Designing a minibinder against a putative zinc protease

The target is the putative ATP-dependent zinc protease domain-containing protein from a Candidatus Saccharibacteria bacterium.

Target sequence: MNSNRLILGYTEKIKIKQIDGTKISAPLVWAKVDTGAFSGVVHAENITEVGDKLEFDLFGDESLHMSISGFKTRYVRNTHGGRKKRYLADMIFEINGQEHTTKIGLDDRNKMKFDVLLGRYFIHAEQALVDTQRNIENDVEWKEMGE

Starting binder sequence: SVVAAYLERFENAGEDYAEVFNQFLDWLDDAYPAKEAEVQAKQEDLYARLDKGEINDDELAAALYQLIVEVYAEMQ

The two are predicted to dock like this:
């Protein structure tokens, strides 16, 4: 076992500590570790540009409303071939008591099982190892095969 | 070079060209943020023209590729 490298399971419990340098008291949530995706994303709702700021409800929770000025925009294809504007921000996550800084997306991922997805950008930047046996109880497809 | 690698990746991206361009912008923002701002503004204009029907998907891909070419040329 490589004890000097971050080991990520199928999922990890994370806490978002800051978005664009702004502290937030966010709940501990499960994040999916997805080697099949390059970019990560954090679920937010009511994402709106107001003047020079981006406003949103983190996790769709109005009590976690934020307004940030340090964001970037990107254009992505949606599943129907159209175009969609997607936002990026710098965030600090706490994973197993350790803080990690990454640039990650903010998008409305309604109907997704996990509010946070950590892609290969994060995994490579952290030089992390992925252990698919870690937190395997959260893999519904695997559990269903055992039924 | 890094920019040359993105040119090759874009050429080979097929339908994923927009994602390759986003990764180029992410790299550019980290390395040369003022240049990224210039390129992103041009990208926004291209997508507006696409939405108006002034260009099609193939023309968009070609124009995005040319933006990477221009950055490559500036860094020689």
């Amino acid at each position: 076992m490589n004890s000097n490298r971050l080991i990520l399971g199928y999922t990890e419990k994370i806490k978002i500590k800051q978005i664009d340098g702004t502290k937030i008291s966010a709940p501990l949530v499960w994040a999916k570790v997805d080697t099949g995706a390059f970019s990560g994303v954090v679920h937010a709702e009511n994402i709106t540009e107001v003047g020079d700021k981006l406003e949103f409800d983190l996790f769709g929770d109005e009590s976690l409303h934020m307004s940030i000025s340090g964001f970037k925009t990107r254009y992505v294809r949606n599943t129907h071939g159209g175009r969609k504007k997607r936002y990026l921000a710098d965030m600090i996550f706490e994973i197993n008591g350790q803080e990690h800084t990454t640039k990650i997306g903010l998008d409305d991922r309604n109907k997704m099982k996990f509010d946070v997805l950590l892609g290969r950008y994060f995994i490579h930047a952290e030089q992390a190892l992925v252990d698919t046996q870690r937190n395997i109880e959260n893999d519904v497809e695997w559990k269903e095969m055992g039924e | 070079s890094v920019v040359a690698a993105y040119l090759e990746r874009f050429e080979n991206a097929g339908e994923d060209y927009a994602e390759v361009f986003n990764q180029f912008l992410d790299w550019l923002d980290d390395a040369y943020p003022a240049k990224e701002a210039e390129v992103q503004a041009k990208q926004e204009d291209l997508y507006a023209r696409l939405d108006k029907g002034e260009i099609n998907d193939d023309e968009l891909a070609a124009a995005l590729y040319q933006l990477i070419v221009e950055v490559y040329a500036e860094m020689q």

All structures and effects described here come from computational prediction of the binding interface, and none is measured.

Q: What happens with Gln43→Tyr, in the binder's third helix?

A: The design is a better predicted binder than the start and becomes the current lead. Gln43 rests against the target's Tyr75, on a strand. Tyrosine keeps that contact, also lies against target Arg74, and hydrogen-bonds to the Tyr75 backbone. A broad ring with a polar tip seems to suit this spot, enough to outweigh the loss of a hydrogen bond between binder Tyr17 and target Arg83.

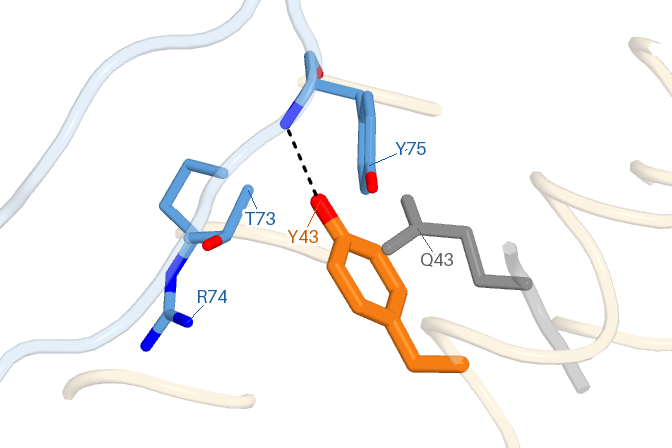
Gln43→Tyr is shown beside target Thr73, Arg74 and Tyr75, with the old side chain in gray, the new one in orange and the target's residues in blue. Dashes in these pictures mark polar contacts in a single prediction; the text counts only contacts that most of the models share.

Q: How does Tyr43→Trp fare at the same position?

A: It ranks far lower than the current lead, which keeps its tyrosine. The prediction no longer places the binder reliably, so there are no new contacts to read. Tryptophan is bulkier and lacks the hydroxyl, and it may be unable to reproduce tyrosine's fit against target Arg74 and Tyr75.

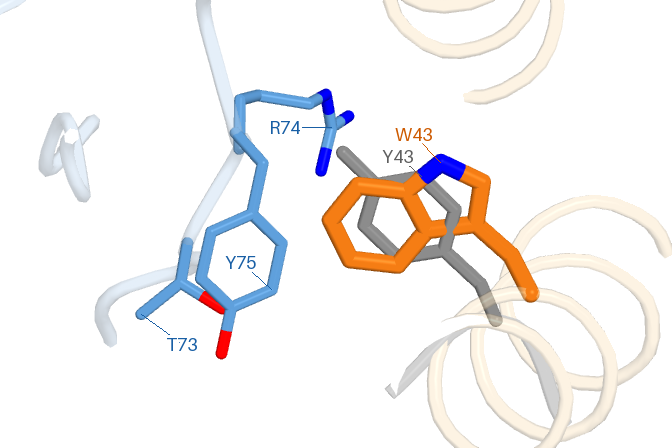
Tyr43→Trp is shown near target Thr73, Arg74 and Tyr75.

Q: What about Asp29→Gln/Tyr43→Val, in the binder's second and third helices?

A: This is a much poorer predicted binder, with no dependable docking, and neither mutation is kept. In the current lead, Asp29 forms salt bridges with target Lys72 and Lys103, which neutral glutamine cannot do. Valine is probably too short to replace Tyr43 along the target strand. Either change, or both, could be responsible.

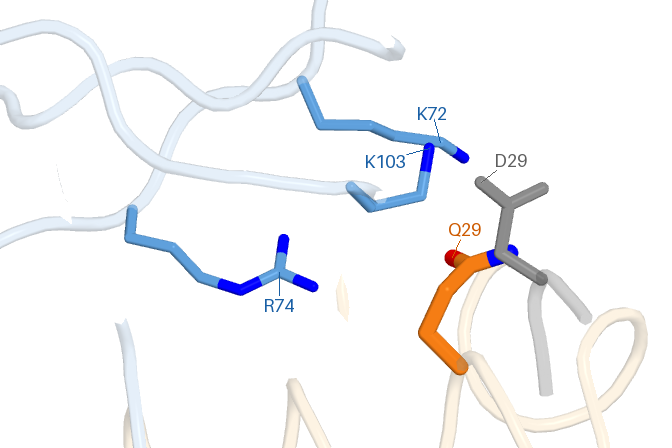
Asp29→Gln is shown near target Lys72, Arg74 and Lys103.

Q: What comes of Tyr47→Phe/Asp51→Met, both in the binder's third helix?

A: The design ranks far lower and is set aside. Phe47 lies against target Tyr75 and Arg83 just as tyrosine does. Asp51, however, has a salt bridge to Arg83, whereas methionine finds no lasting partner. Binder Tyr43 also loses its contact with target Arg74 and its backbone hydrogen bond. The missing charge is a plausible cause, but the missing hydroxyl at 47 cannot be ruled out.

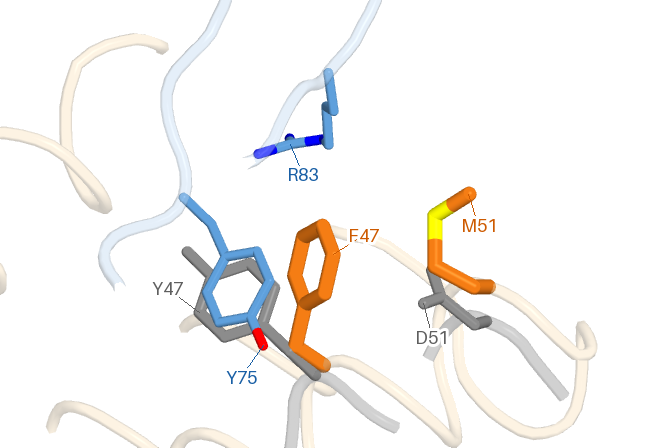
Tyr47→Phe/Asp51→Met is shown with target Tyr75 and Arg83.

Q: And Glu36→Arg/Asp51→Leu, along that same helix?

A: Predicted binding is much poorer, and the current lead stays. Glu36 pairs with target Lys72 and Arg74, and Asp51 with target Arg83. The mutations remove both acids and put a positive charge where it would face other positive charges. Repulsion and lost salt bridges could each contribute, though the binder's placement is too uncertain to tell.

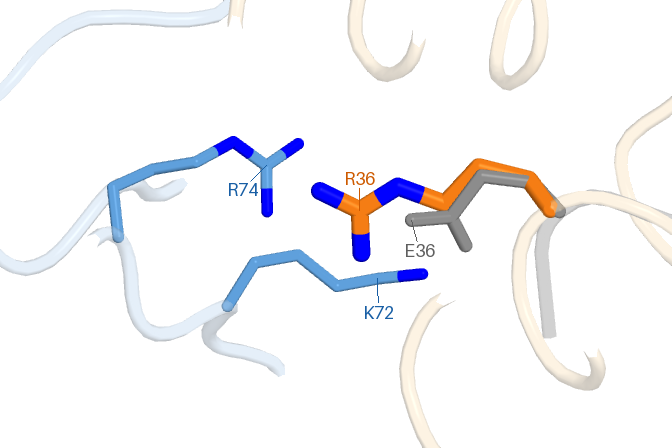
Glu36→Arg is shown near target Lys72 and Arg74, with the variant laid onto the earlier design's pose.

Q: What does Asn22→Asp do in the binder's second helix?

A: It ranks lower, so asparagine stays. Asn22 lies against target Arg74 and hydrogen-bonds to the backbone of Tyr75. Aspartate keeps the Arg74 contact, adds a backbone-mediated hydrogen bond with it, and forms salt bridges with target Arg74 and Arg86. Elsewhere, binder Asp26 and Glu44 pick up contacts with target Phe38 and Thr73. Yet the bond to Tyr75 is gone. Asparagine's amide can donate a hydrogen bond and a carboxylate cannot, which may matter more here than charge.

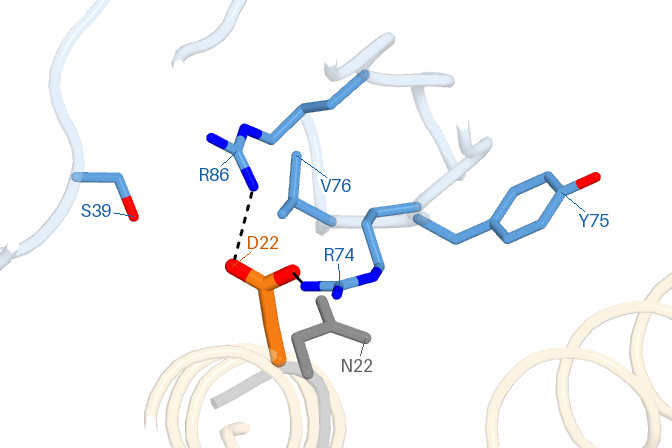
Asn22→Asp is shown among target Ser39, Arg74, Tyr75, Val76 and Arg86.

Q: How does Asp26→Thr/Glu36→Tyr, in the binder's second and third helices, compare?

A: It is a better predicted binder, and both mutations pass into the current lead. Asp26 gives up a salt bridge to target Arg74, and threonine instead touches Tyr121, on a target helix. Glu36 gives up its bridges to target Lys72 and Arg74, while tyrosine still lies against Lys72. Meanwhile binder Asp30 gains a salt bridge to target Lys103 and a hydrogen bond to Tyr121, and binder Glu15 gains a backbone-mediated bond with target Arg77. Broader contact may more than repay the lost charges, but neither mutation can be credited alone.

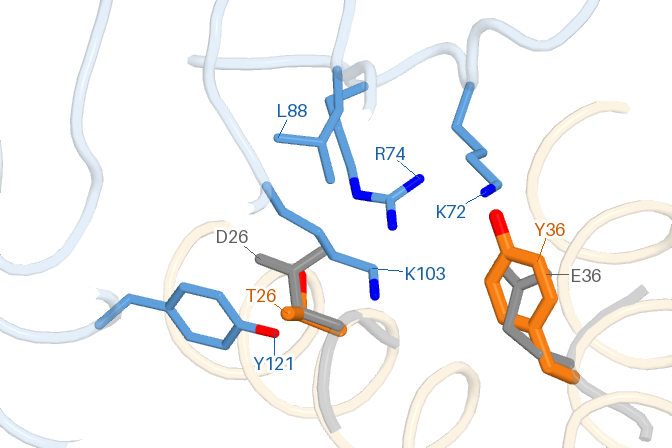
Asp26→Thr/Glu36→Tyr is shown with target Lys72, Arg74, Leu88, Lys103 and Tyr121.

Q: What is the effect of Gln23→Glu, in the binder's second helix?

A: The design ranks higher and takes over as the current lead. Gln23 rests on Phe38, in a target loop. Glutamate has nearly the same shape, so it keeps that contact while adding a salt bridge to target Arg120, the likely source of the gain. Binder Thr26 now reaches Phe38 too. These gains apparently outweigh the loss of the bond between Glu15 and target Arg77, and the approach of binder Arg9 to the similarly charged Arg120.

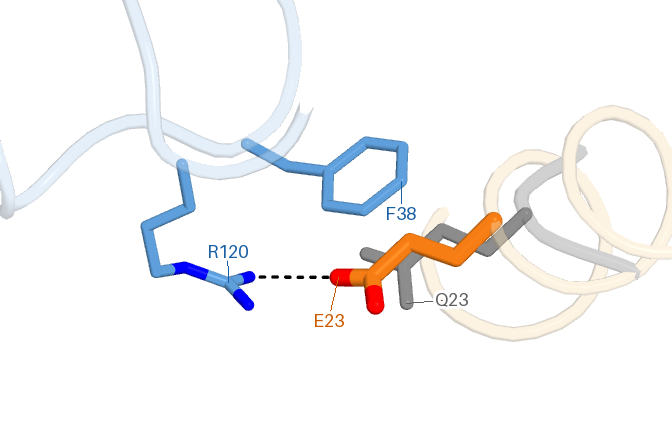
Gln23→Glu is shown beside target Phe38 and Arg120.

Q: What follows from Glu15→Gln/Tyr43→Phe, in a binder loop and the third helix?

A: The result is a much poorer predicted binder, and both mutations are dropped. Residue 15 only grazes target Arg77, before and after. Phe43 still lies against target Arg74 and Tyr75 but has no hydroxyl to bond with the Tyr75 backbone. A new hydrogen bond from binder Thr26 to Arg74 does not make up the difference. The hydroxyl is the likelier explanation, although the charge removed at 15 may also count.

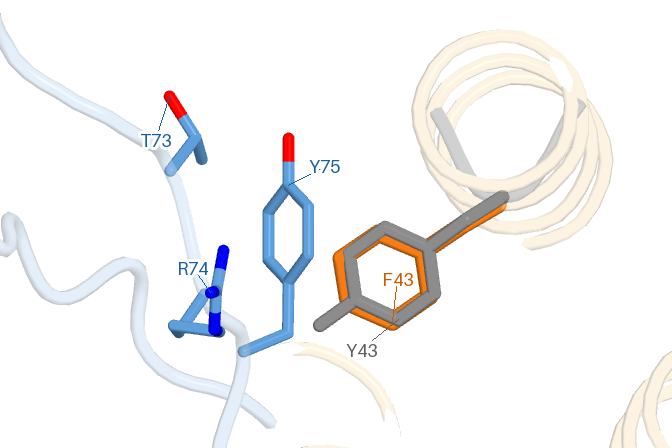
Tyr43→Phe is shown near target Thr73, Arg74 and Tyr75.

Q: Where does Asp29→Phe/Tyr47→Pro, in the binder's second and third helices, land?

A: It ranks far below the current lead and is discarded, with no trustworthy model of how it docks. Phenylalanine cannot make the salt bridges of Asp29 to target Lys72 and Lys103. Proline removes the ring that lies against target Tyr75 and Arg83, and it tends to disrupt helices. Either could account for the result.

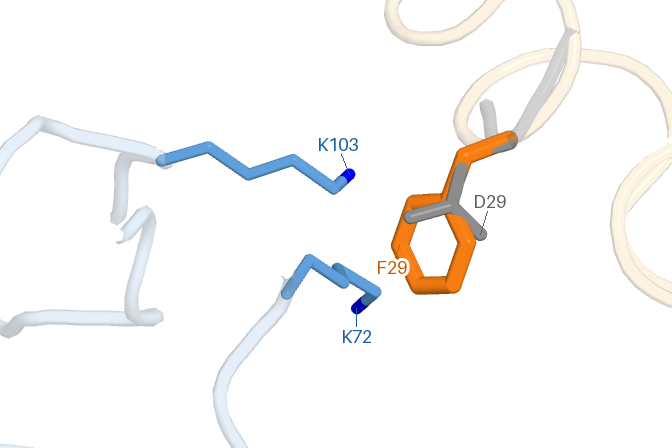
Asp29→Phe is shown near target Lys72 and Lys103, with the variant laid onto the earlier design's pose.

Q: How does the binder respond to Asn22→Ala, in its second helix?

A: Predicted binding is much poorer, and Asn22 remains. Alanine still touches target Arg74, and binder Glu15 settles against target Arg77, but the hydrogen bond to the Tyr75 backbone disappears. Aspartate and alanine both lose this bond and both rank lower, which suggests that it is what makes asparagine valuable.

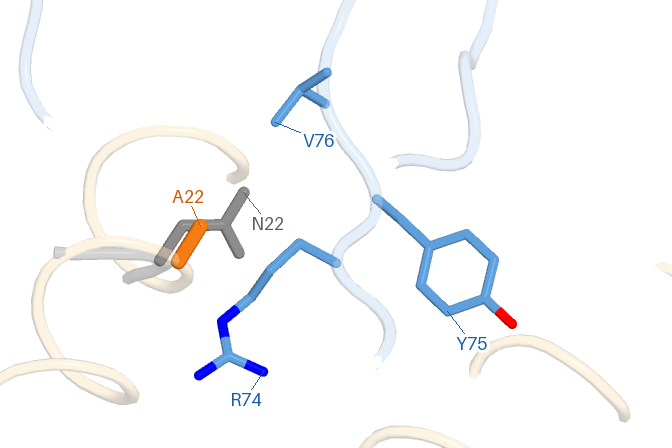
Asn22→Ala is shown beside target Arg74, Tyr75 and Val76.

Q: What about Tyr17→Val/Asp57→Arg, in the binder's second and fourth helices?

A: This design ranks far lower and is not carried forward. Neither tyrosine nor valine at 17 has a consistent target contact at this stage. Asp57 forms a salt bridge with target Arg83, and arginine trades it for a hydrogen bond to the backbone of target Gly81. Reversing the charge beside Arg83 is probably costly, though shrinking residue 17 could also disturb the binder's own packing.

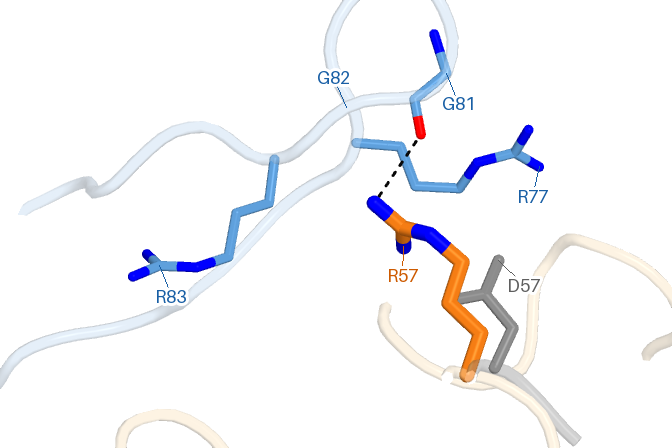
Tyr17→Val/Asp57→Arg is represented by Asp57→Arg, near target Arg77, Gly81, Gly82 and Arg83.

Q: What does Asp57→Glu do at that fourth-helix position?

A: The design ranks about level with the current lead, which keeps aspartate. The longer glutamate retains the salt bridge to target Arg83 and also reaches target Arg77. Either acid seems acceptable, and the contacts do not explain why the added bridge brings no clear gain.

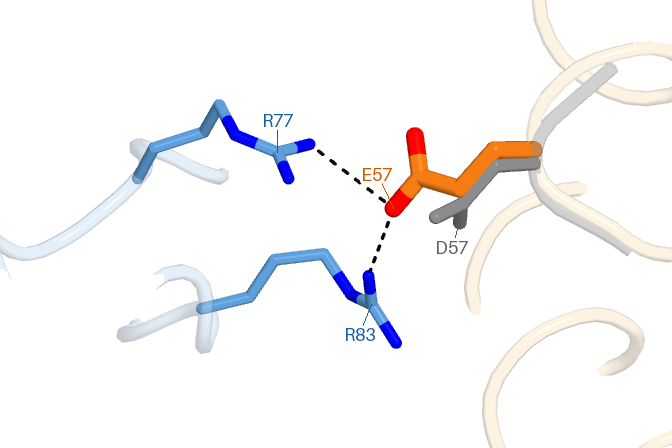
Asp57→Glu is shown with target Arg77 and Arg83.

Q: How does Glu23→Tyr fare in the binder's second helix?

A: It is a much poorer predicted binder, so glutamate stays. Tyrosine still rests on target Phe38, but the salt bridge to target Arg120 is lost. An aromatic neighbour for Phe38 appears to be no substitute for that charge pair.

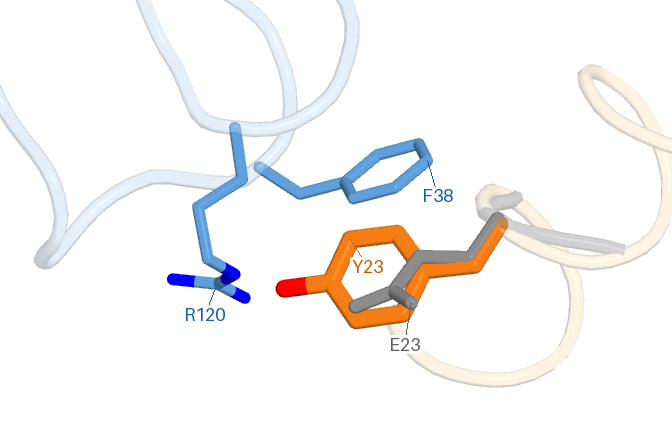
Glu23→Tyr is shown beside target Phe38 and Arg120.

Q: And Glu23→His/Asp29→Ser, both in that helix?

A: The design ranks far lower, leaving the current lead in place. His23 keeps the contact with target Phe38 but not the bridge to Arg120. Ser29 only brushes target Lys103, where aspartate pairs with both it and Lys72. Binder Asp30 also stops resting on target Tyr121, while Glu15 regains its bond with target Arg77 and Arg9 moves away from Arg120. The result fits a preference for acids at 23 and 29, without separating their effects.

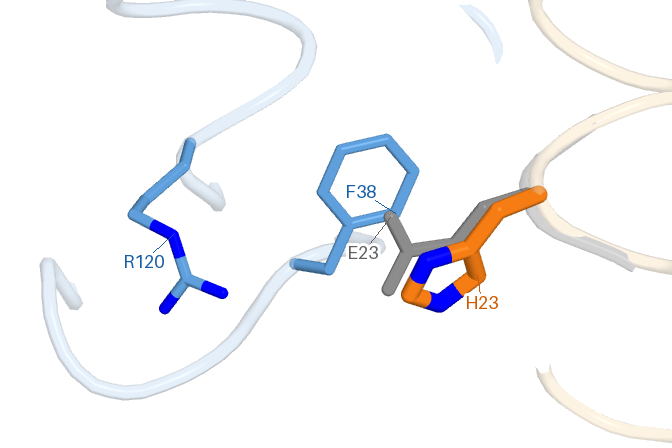
Glu23→His is shown beside target Phe38 and Arg120.

Q: What happens with Ala18→Glu, in the binder's second helix?

A: It is a better predicted binder and becomes the current lead. Alanine has no regular contact with the target, whereas glutamate reaches target Arg77 and Arg83 and forms salt bridges with both. The gain probably comes from putting an unused position to work beside a positive patch.

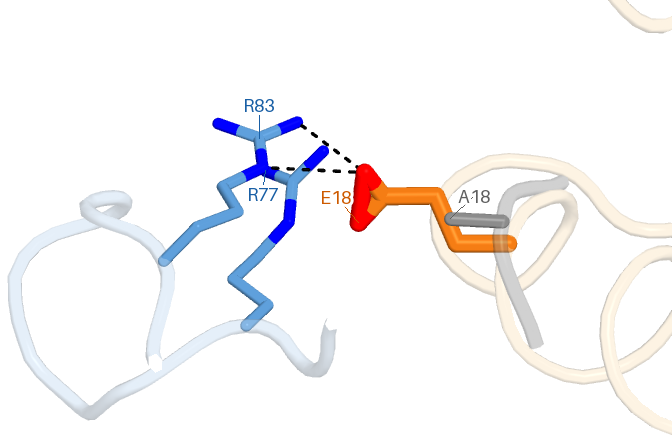
Ala18→Glu is shown with target Arg77 and Arg83.

This design is the best overall. It carries Ala18→Glu/Gln23→Glu/Asp26→Thr/Glu36→Tyr/Gln43→Tyr, ranks far higher than the start, and has a confidently predicted interface.

Final binder sequence: SVVAAYLERFENAGEDYEEVFNEFLTWLDDAYPAKYAEVQAKYEDLYARLDKGEINDDELAAALYQLIVEVYAEMQ

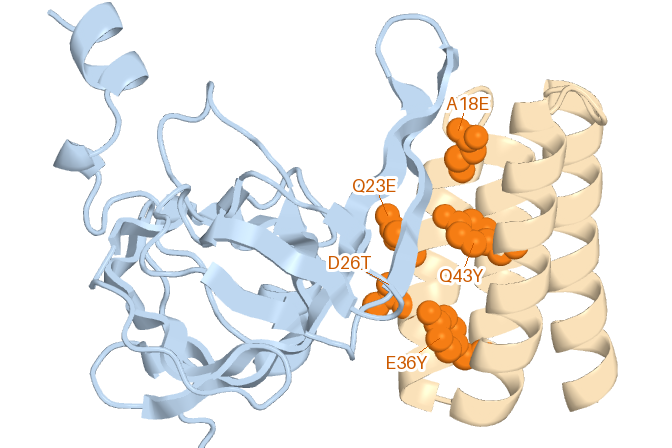
The whole final complex is shown with the target in pale blue, the binder in pale orange, and the side chains that differ from the start as orange spheres.

Along the target strand bearing Arg74 and Tyr75, the predictions favor side chains that both pack and hydrogen-bond to the backbone: asparagine at binder position 22 and tyrosine at 43. Binder Gln40 adds a bond to the target's Thr73 backbone, Leu25 lies against Arg74, and Tyr47 covers Tyr75 and Arg83, though the worth of these three is not tested separately.

Around that strand, the predictions favor well-placed acids. The clearest cases are glutamate at binder position 18, facing target Arg77 and Arg83, and at 23, facing Arg120. Either acid serves at 57, near Arg83, while Asp29 and Asp30 pair with target Lys72 and Lys103. Not every position needs a charge, since Thr26, against target Phe38 and Tyr121, and Tyr36, against Lys72, together rank above the acids they replace.

The predictions argue against replacing Asn22 or Tyr43, even with close relatives, and against removing the charge at 23. With less certainty, because the mutations come in pairs, they also disfavor losing the acids at 29 and 51, placing arginine at 36 or 57 opposite the target's positive residues, and putting proline into the binder's third helix.